# Redesigning a minibinder against a bacterial response regulator

Our target was a bacterial response regulator, possibly just one domain of the full protein.

Target sequence: MNDTTEQETPRRKKVLLIDDEEDFCFFVKLNLEKTGKYEVITTTSGETGLIMASKEHPDLVLLDIIMPDMNGGQVAGLLLDDANTKDIPVLFITAIASRSETQSQDGIIGGRMFIAKPVTAEELEIKIDSVLHE

The site combined a helical stretch, neighbouring strands and several loops, with hydrophobic side chains, glycines and polar groups side by side. We began with a 93-residue minibinder that faced it with helices 2 and 3.

Starting binder: NKEDEILELVYEAFKEYADEIIEEYDLSPEQEAALYRLFDKYLEDIRDFLKYFMRGSDDDDARNVLRIVFLILKEYFRRLRKDYKEILEILKQ

Modelled complex:
């Protein structure tokens, strides 16, 4: 006997987080997976993230801007270059966006989607659902 | 071109900020050189992001490009202000 709510649609959304801060990766994975709505895969490496995006076909990439080996601009550009990943929505994460800067056009600046750090699990879930039209 | 114009503005902002950091923290010549190498890396990062942003967006204008660059610059300056002494001590070792 299945519930007829939105939970009867696609099972868990797959979210790839590419962020060089291991503690943040752990925080996001733990809290989002607790909801039962997401499968979260993480990496601290931009290069590994590109491989994971192509192989795992996530529904969304959460992407840090500043990383030591391959920055967020490089990763985003390469995702756009690859036919396997070019259609995956990307949500950029930045420590400096204020509510006023991200609330303009629902966090869309220049056609790109941003969310501010620090972020609560609830705020992140809401933004992810909005990007995925949940 | 727009990319080069934006990068020149970013570089001038880094130079102005470098003068403040050098004076505030009384940096040695080796630390000053390390600071400029870090700025060169930041410029490369911003160029990579500009290449991504300027690809395929019909809605973009100069104001939107500058707004994104401003956000990225604020993040770099925030990291630099927070962690600069620790980074320079590591580079000295």
């Amino acid at each position: 006997m299945n519930d007829t709510t939105e939970q009867e649609t696609p099972r868990r959304k797959k979210v790839l987080l590419i962020d060089d801060e291991e503690d943040f990766c752990f925080f996001v994975k733990l809290n989002l997976e607790k909801t039962g709505k997401y499968e979260v895969i993480t990496t601290t490496s931009g290069e590994t993230g590109l491989i994971m995006a192509s192989k795992e076909h996530p529904d969304l990439v959460l992407l840090d801007i500043i990383m030591p080996d391959m920055n967020g601009g490089q990763v985003a550009g390469l995702l756009l270059d690859d036919a396997n990943t070019k259609d995956i929505p990307v949500l950029f994460i930045t420590a400096i966006a204020s509510r006023s800067e991200t609330q303009s056009q629902d966090g869309i600046i220049g056609g790109r989607m941003f969310i501010a750090k620090p972020v609560t699990a609830e705020e992140l879930e809401i933004k992810i659902d909005s990007v995925l039209h949940e | 071109n727009k990319e080069d114009e934006i990068l020149e503005l970013v570089y001038e902002a880094f130079k102005e900020y470098a003068d403040e950091i050098i004076e505030e923290y009384d940096l040695s010549p080796e630390q000053e050189a390390a600071l400029y190498r870090l700025f060169d890396k930041y410029l490369e990062d911003i160029r990579d992001f500009l290449k991504y942003f300027m690809r395929g967006s019909d809605d973009d204008d100069a104001r939107n490009v500058l707004r994104i660059v401003f956000l990225i610059l604020k993040e770099y300056f925030r990291r630099l202000r927070k962690d600069y002494k620790e980074i320079l001590e590591i580079l000295k070792q």

Nothing here was measured: every structure, and every effect on binding, was a computer prediction. Each variant was built on the best design so far and compared with it.

## R78F

Let's start on helix 3, where the binder's Arg78 lay against Ala95 and Ile96 in a target loop. Predicted affinity for the R78F variant rose sharply, and we carried it forward.

Phe78 touched only Ile96, so more neighbours were not the explanation. An aromatic ring probably suited that hydrophobic side chain better than a flexible, charged arginine did.

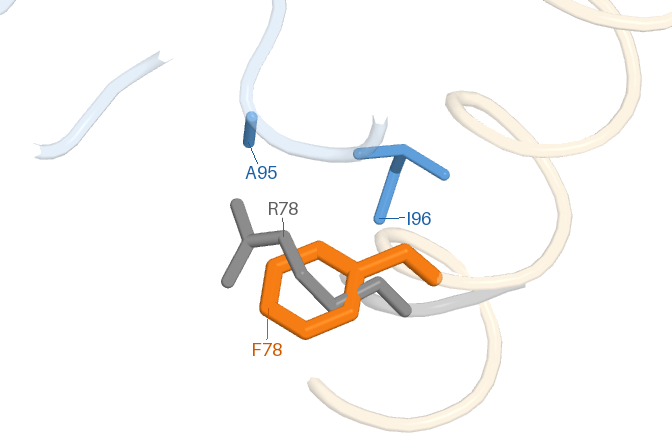
R78F beside target Ala95 and Ile96, with the old side chain gray, the new one orange and target residues blue, as in all the close-ups. In every panel, a dashed line is a polar contact in that particular model; only those that persist from model to model count as bonds in the text.

## F49N

On helix 2, the binder's Phe49 nestled among target Ile65, Asn71, Gly72, Gly73 and Phe92. The F49N variant was predicted to lose affinity, so phenylalanine stayed.

Asn49 made a hydrogen bond to the backbone of Gly73 but gave up the ring's packing. Glycines leave room for a broad side chain to come close, and a small amide probably could not fill that space.

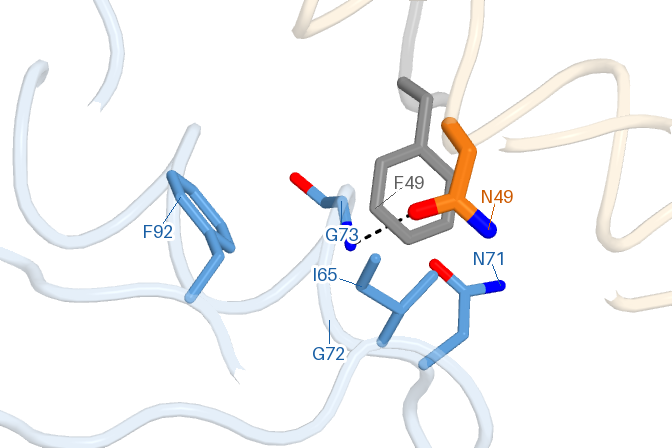
F49N with target Ile65, Asn71, Gly72, Gly73 and Phe92.

## D48E/F49Y/L71Q/E75D

Here Phe49 changed along with three other binder residues. Asp48 hydrogen-bonded to target Asn71, Leu71 touched target Ala97 and Phe114, and Glu75 hydrogen-bonded to Thr94 and the backbone of Ala95 and Ile96. The predicted effect was much weaker binding, and we kept none of it.

No reliable bound structure emerged. Altered reach in the acids and added polarity in hydrophobic spots were both plausible causes, but we could not separate them.

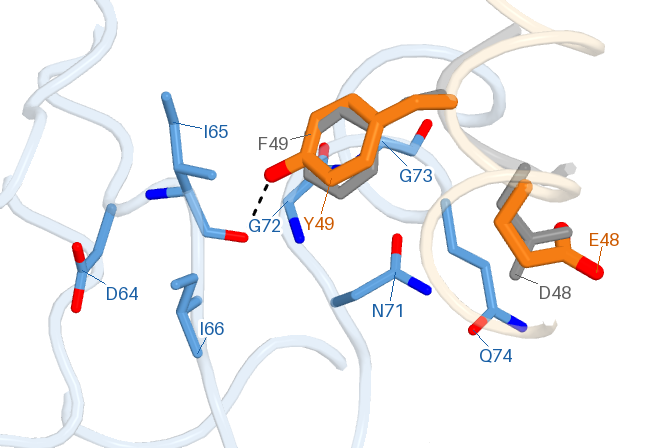
F49Y and D48E near target Ile65, Asn71, Gly73 and Gln74.

## Y11R/F49H/L71F/I72V

The binder's Tyr11, on helix 1, had no lasting contact with the target. Phe49 and Leu71 sat as before, and Ile72 touched target Ile65. This variant was one to drop, with far poorer predicted binding.

The model could not place it with confidence. A smaller, more polar ring at position 49 was a suspect, though any of the replacements might have contributed.

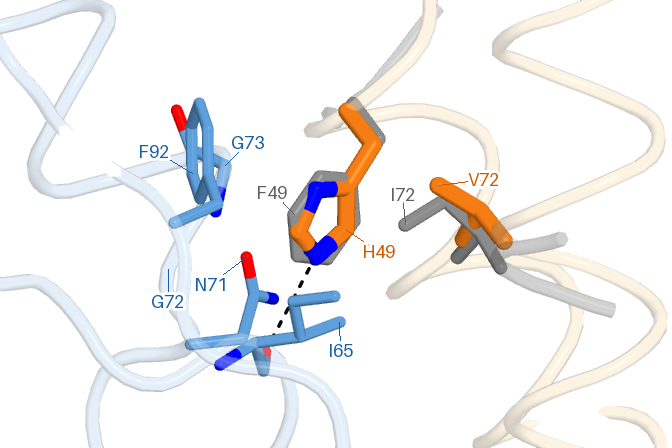
F49H and I72V near target Ile65, Gly73 and Phe92.

## F49L/N64D/L71I/I72E

Next, the binder's hydrophobic Phe49, Leu71 and Ile72 changed together with Asn64, which rested against target Gly110. These replacements yielded a much looser predicted binder and were discarded.

The bound arrangement was again uncertain. A carboxylate where Ile72 had met target Ile65 could have been costly, since charges resist burial, but that was only an inference.

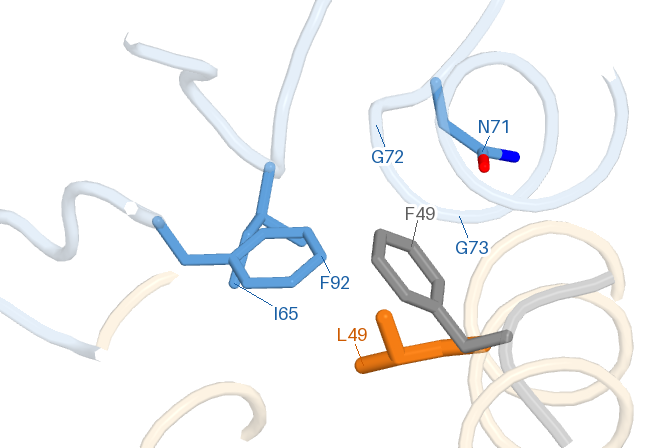
F49L with target Ile65, Asn71, Gly73 and Phe92.

## R67E

The binder's Arg67 leaned on target Ile109, and R67E reversed its charge. Predicted affinity went up, and this became the best design so far.

Glu67 kept Ile109, reached Gly110 and hydrogen-bonded to that glycine's backbone. No salt bridge appeared, so the likelier explanation was a shorter polar side chain that fitted the exposed backbone.

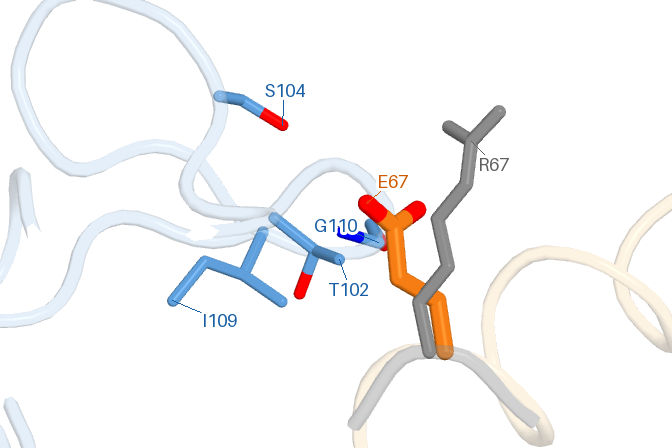
R67E near target Ile109 and Gly110.

## I68R

Next door, the binder's Ile68 touched target Gly110, Arg112 and Phe114. The I68R variant was expected to keep about the same affinity, and we stayed with isoleucine.

Arg68 preserved those contacts and added a hydrogen bond to the Gly110 backbone. It also brought its positive charge close to target Arg112, so attraction and repulsion may have cancelled.

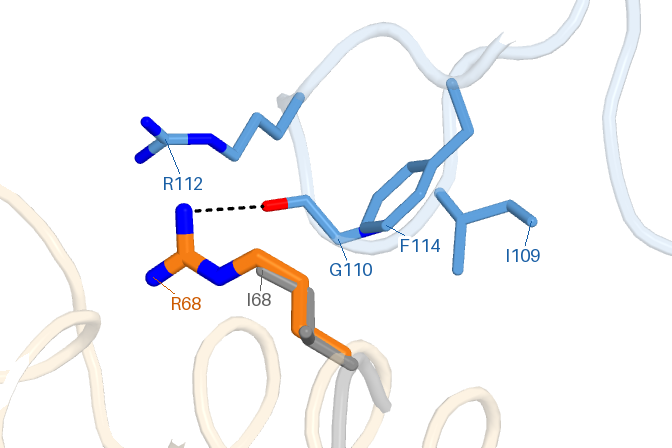
I68R with target Gly110, Arg112 and Phe114.

## F49L

Now consider leucine alone in place of the binder's Phe49, whose ring spanned target Ile65, Asn71, Gly72, Gly73 and Phe92. The computed effect of F49L was weaker binding, so it was not retained.

Leu49 reached only Ile65 and Gly73, and the binder's Tyr52 lost touch with target Leu80. Being hydrophobic was apparently not enough. As with asparagine, the missing feature seemed to be a broad, flat ring.

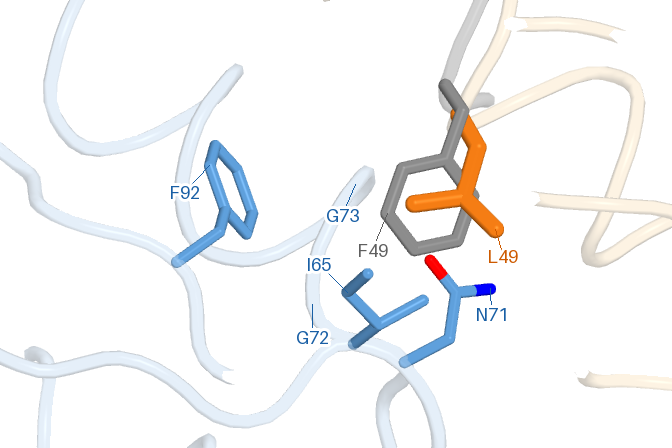
F49L among target Ile65, Gly72, Gly73 and Phe92.

## F49L/L71F/E75P/Y76E

This variant combined F49L with changes along helix 3. There, the binder's Leu71 now touched target Ile109 and Phe114, Glu75 bonded to the stretch from Thr94 to Ile96, and Tyr76 lay on Ile66. We dropped it, because predicted binding was far worse.

There was no dependable complex to inspect. F49L alone had cost less, suggesting further damage, perhaps from proline disrupting the helix or from glutamate facing a hydrophobic residue.

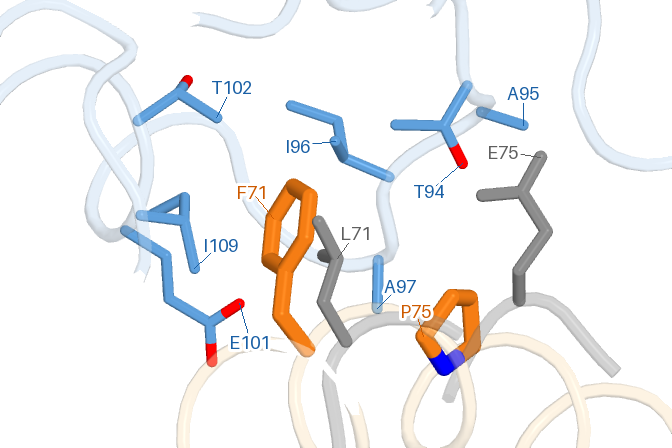
L71F and E75P near target Thr94, Ala95, Ile96 and Ile109.

## D48G/F49V/Y52F/E67R

The binder's Asp48 bonded to target Asn71, Phe49 covered Gly73 and its neighbours, Tyr52 touched Ala76, Leu80 and Phe92, and Glu67 bonded to Gly110. Replacing all four yielded a far looser predicted binder, which we set aside.

Its position on the target was unresolved. The variant both removed the ring at 49 and undid an earlier gain, so it told us little about Y52F or D48G.

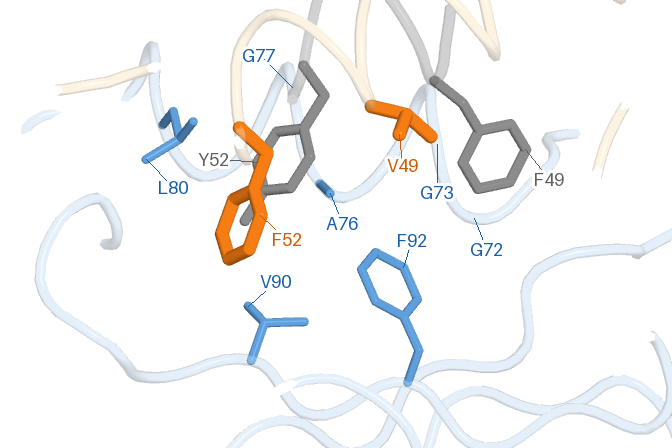
Y52F and F49V near target Gly73, Ala76, Leu80 and Phe92.

## D45L/D48A/L71R/K74S

The binder's Asp45 and Asp48 both hydrogen-bonded to target Asn71. Its Leu71 met Ile109 and Phe114, and Lys74 formed a salt bridge with target Glu101. Predicted affinity for this variant fell steeply, and we moved on without it.

The model found no convincing way to dock it, even with Phe49 intact. Stripping away polar partners while putting a charge against hydrophobic residues may have been too much together.

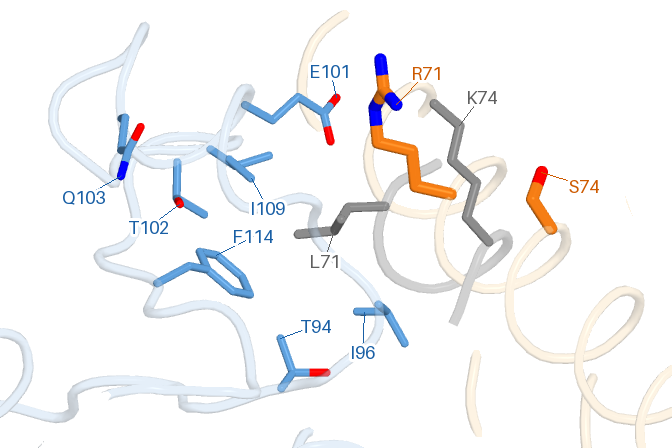
L71R and K74S near target Glu101, Ile109 and Phe114.

## G56I/I68R/L71F/I72V

The binder's Gly56 made no consistent contact. Ile68 touched target Gly110, Arg112 and Phe114, Leu71 touched Ile109 and Phe114, and Ile72 met Ile65. The variant was predicted to gain affinity, and all four replacements were carried forward.

Ile56 reached target Leu80 and Met113, while Phe71 spread across Ala97, Glu101, Gly110, Gly111 and Phe114. Arg68 lay along Gly110, Met113 and Phe114, Val72 met Phe114, and the binder's Phe53 shifted from Arg112 to Met113.

Broader hydrophobic coverage probably helped, but no single replacement could take the credit. Notice that L71F and I72V had both appeared in a combination predicted to be much poorer.

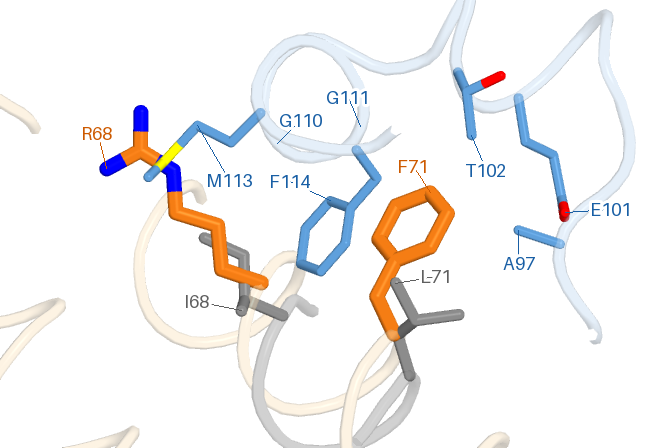
L71F and I68R with target Ala97, Glu101, Gly110, Met113 and Phe114.

## N64E

By now the binder's Asn64 only grazed target Ile109 and Gly110. The predicted effect of N64E was neither stronger nor weaker binding, so asparagine remained.

Glu64 made contact with Ile109 but found no polar partner. Extra reach at this edge apparently added little.

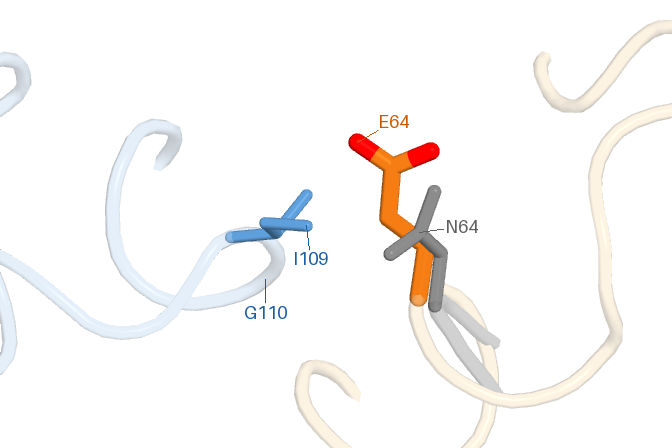
N64E beside target Ile109 and Gly110.

## Y52F/R55A/I56N/F71L

The binder's Tyr52, Arg55 and Ile56 all touched target Leu80, and Arg55 also formed a salt bridge with Asp81 and bonded to the Gly77 backbone. Phe71 covered the patch around Phe114. This variant was predicted to bind worse, and we dropped it.

Ala55 and Asn56 scarcely reached the target, and Leu71 retained only Glu101 and Phe114. Phe52 kept tyrosine's contacts and added Met113, so the loss more plausibly came from the other three, although none was isolated.

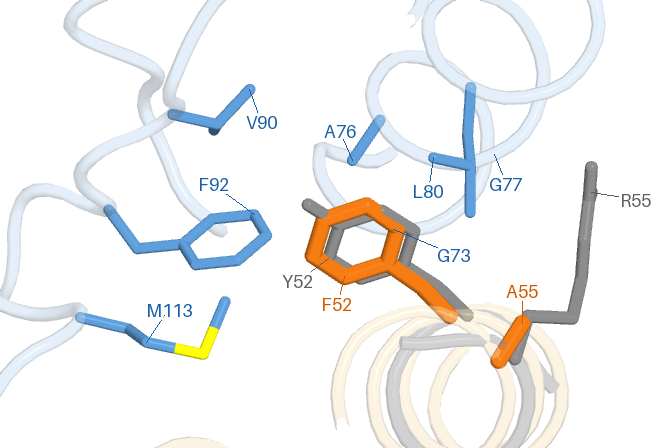
Y52F and R55A near target Ala76, Gly77, Leu80 and Phe92.

## Y52H

What about histidine alone for the binder's Tyr52, which rested on target Ala76, Leu80 and Phe92? Y52H yielded a much looser predicted binder, and tyrosine stayed.

His52 left that patch and touched only target Gln74. Since phenylalanine had held those contacts, the position seemed to need a large hydrophobic ring, with histidine too small and polar.

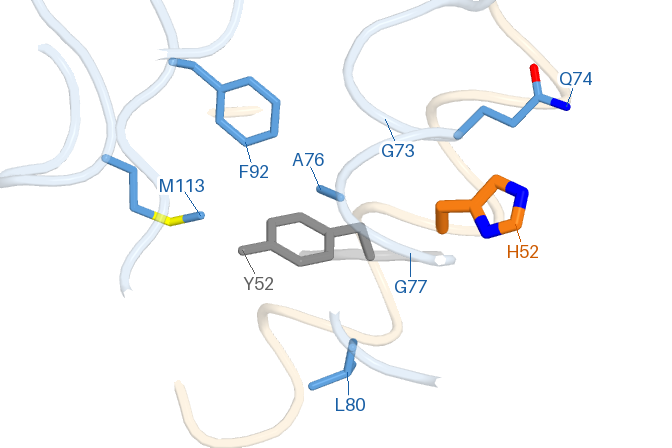
Y52H with target Gln74, Ala76, Leu80 and Phe92.

## E67Q

The binder's Glu67 now touched target Ile108 and still bonded to the Gly110 backbone. Predicted affinity for the E67Q variant stayed about the same, so we kept glutamate.

Gln67 hydrogen-bonded to the backbones of both Gly107 and Gly110. That suggested that length and hydrogen bonding mattered more here than negative charge.

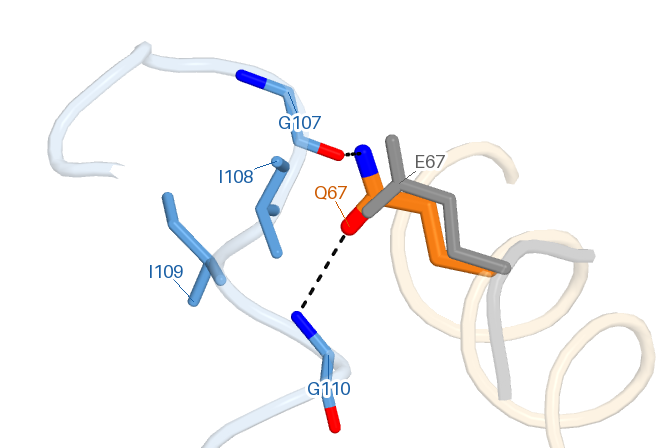
E67Q near target Gly107, Ile108 and Gly110.

## R79Q

Farther along helix 3, the binder's Arg79 lay against target Ile66. The R79Q variant was expected to hold roughly the same affinity and was not adopted.

Gln79 touched the same residue. The contact probably relied on the carbon chain that both side chains offer.

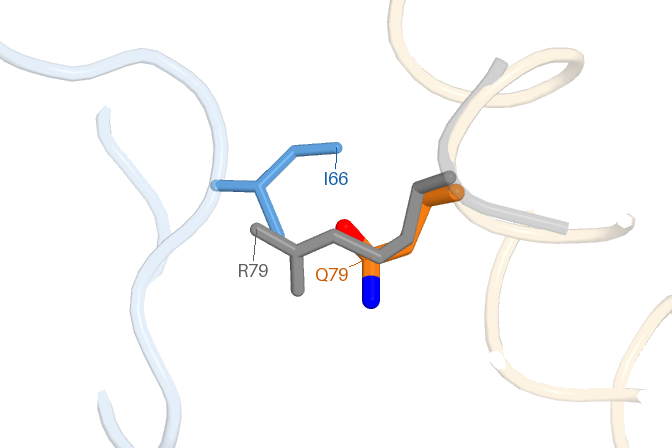
R79Q beside target Ile66.

## E75A

The binder's Glu75 touched target Ile65 and Ile66 and hydrogen-bonded to Thr94 and the Ala95 backbone. The modelled effect of E75A was little change in binding, and glutamate remained.

Ala75 touched Ile65 and Thr94 without those bonds. The binder's Lys74 also lost its salt bridge, while Val72 gained target Ile65 and Phe78 gained Ala97. The contacts did not fully explain this tolerance, though glutamate's bonds may have only repaid the cost of shedding water.

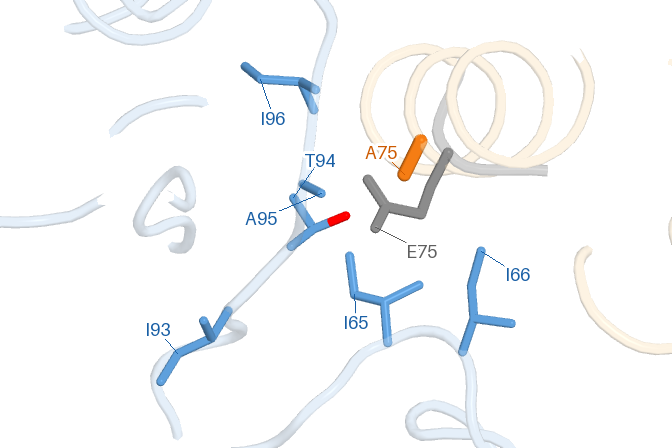
E75A with target Ile65, Ile66, Thr94 and Ala95.

## D61E

The binder's Asp61 sat in a loop with no persistent target contact. D61E brought no clear gain or loss in predicted binding, and we left it out.

Glu61 also stayed clear of the target, so the extra length presumably had nothing to act on.

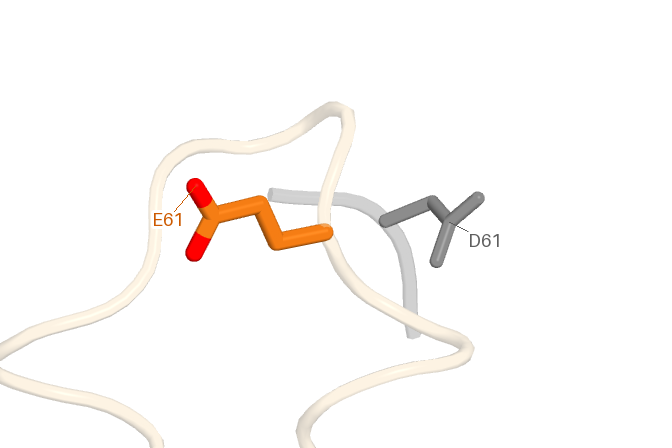
D61E, with no target residue close enough to be drawn.

## What this target wants from a binder

The best design overall carried G56I/R67E/I68R/L71F/I72V/R78F. It had a confidently modelled interface and far better predicted binding than the starting design.

Final binder: NKEDEILELVYEAFKEYADEIIEEYDLSPEQEAALYRLFDKYLEDIRDFLKYFMRISDDDDARNVLERVFFVLKEYFFRLRKDYKEILEILKQ

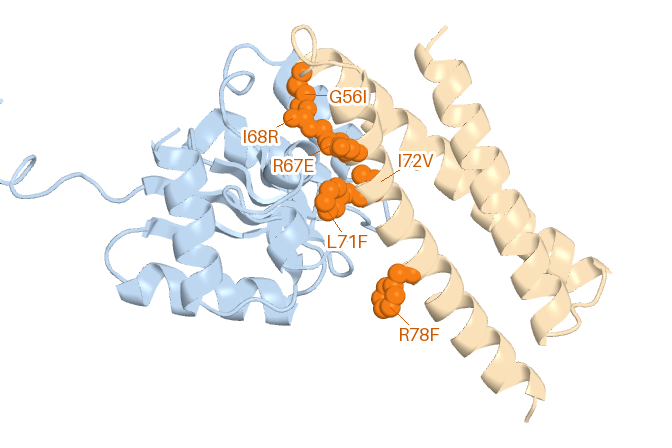
The whole final complex, with the target pale blue, the binder pale orange and side chains that differ from the start as orange spheres.

So what should you take away? On binder helix 2, the predictions favored large hydrophobic rings: Phe49 over target Gly73 and Phe92, and Tyr52 against Ala76, Leu80 and Phe92. Around them, the binder's Asp45 and Asp48 bonded to target Asn71, and Arg55 paired with Asp81, though these were never tested singly.

On helix 3, they favored phenylalanine at 78 against target Ile96, and glutamate or glutamine at 67 to bond with the Gly110 backbone. Binder Ile56, Arg68, Phe71 and Val72 were favored as a group, covering the surface around target Met113 and Phe114. Positions 61, 64, 75 and 79 each tolerated the single replacement tried.

The predictions argued against smaller or more polar side chains at 49, histidine at 52, and arginine at 67 or 78. Above all, they favored keeping hydrophobic patches well covered, since a new hydrogen bond did not make up for a lost ring.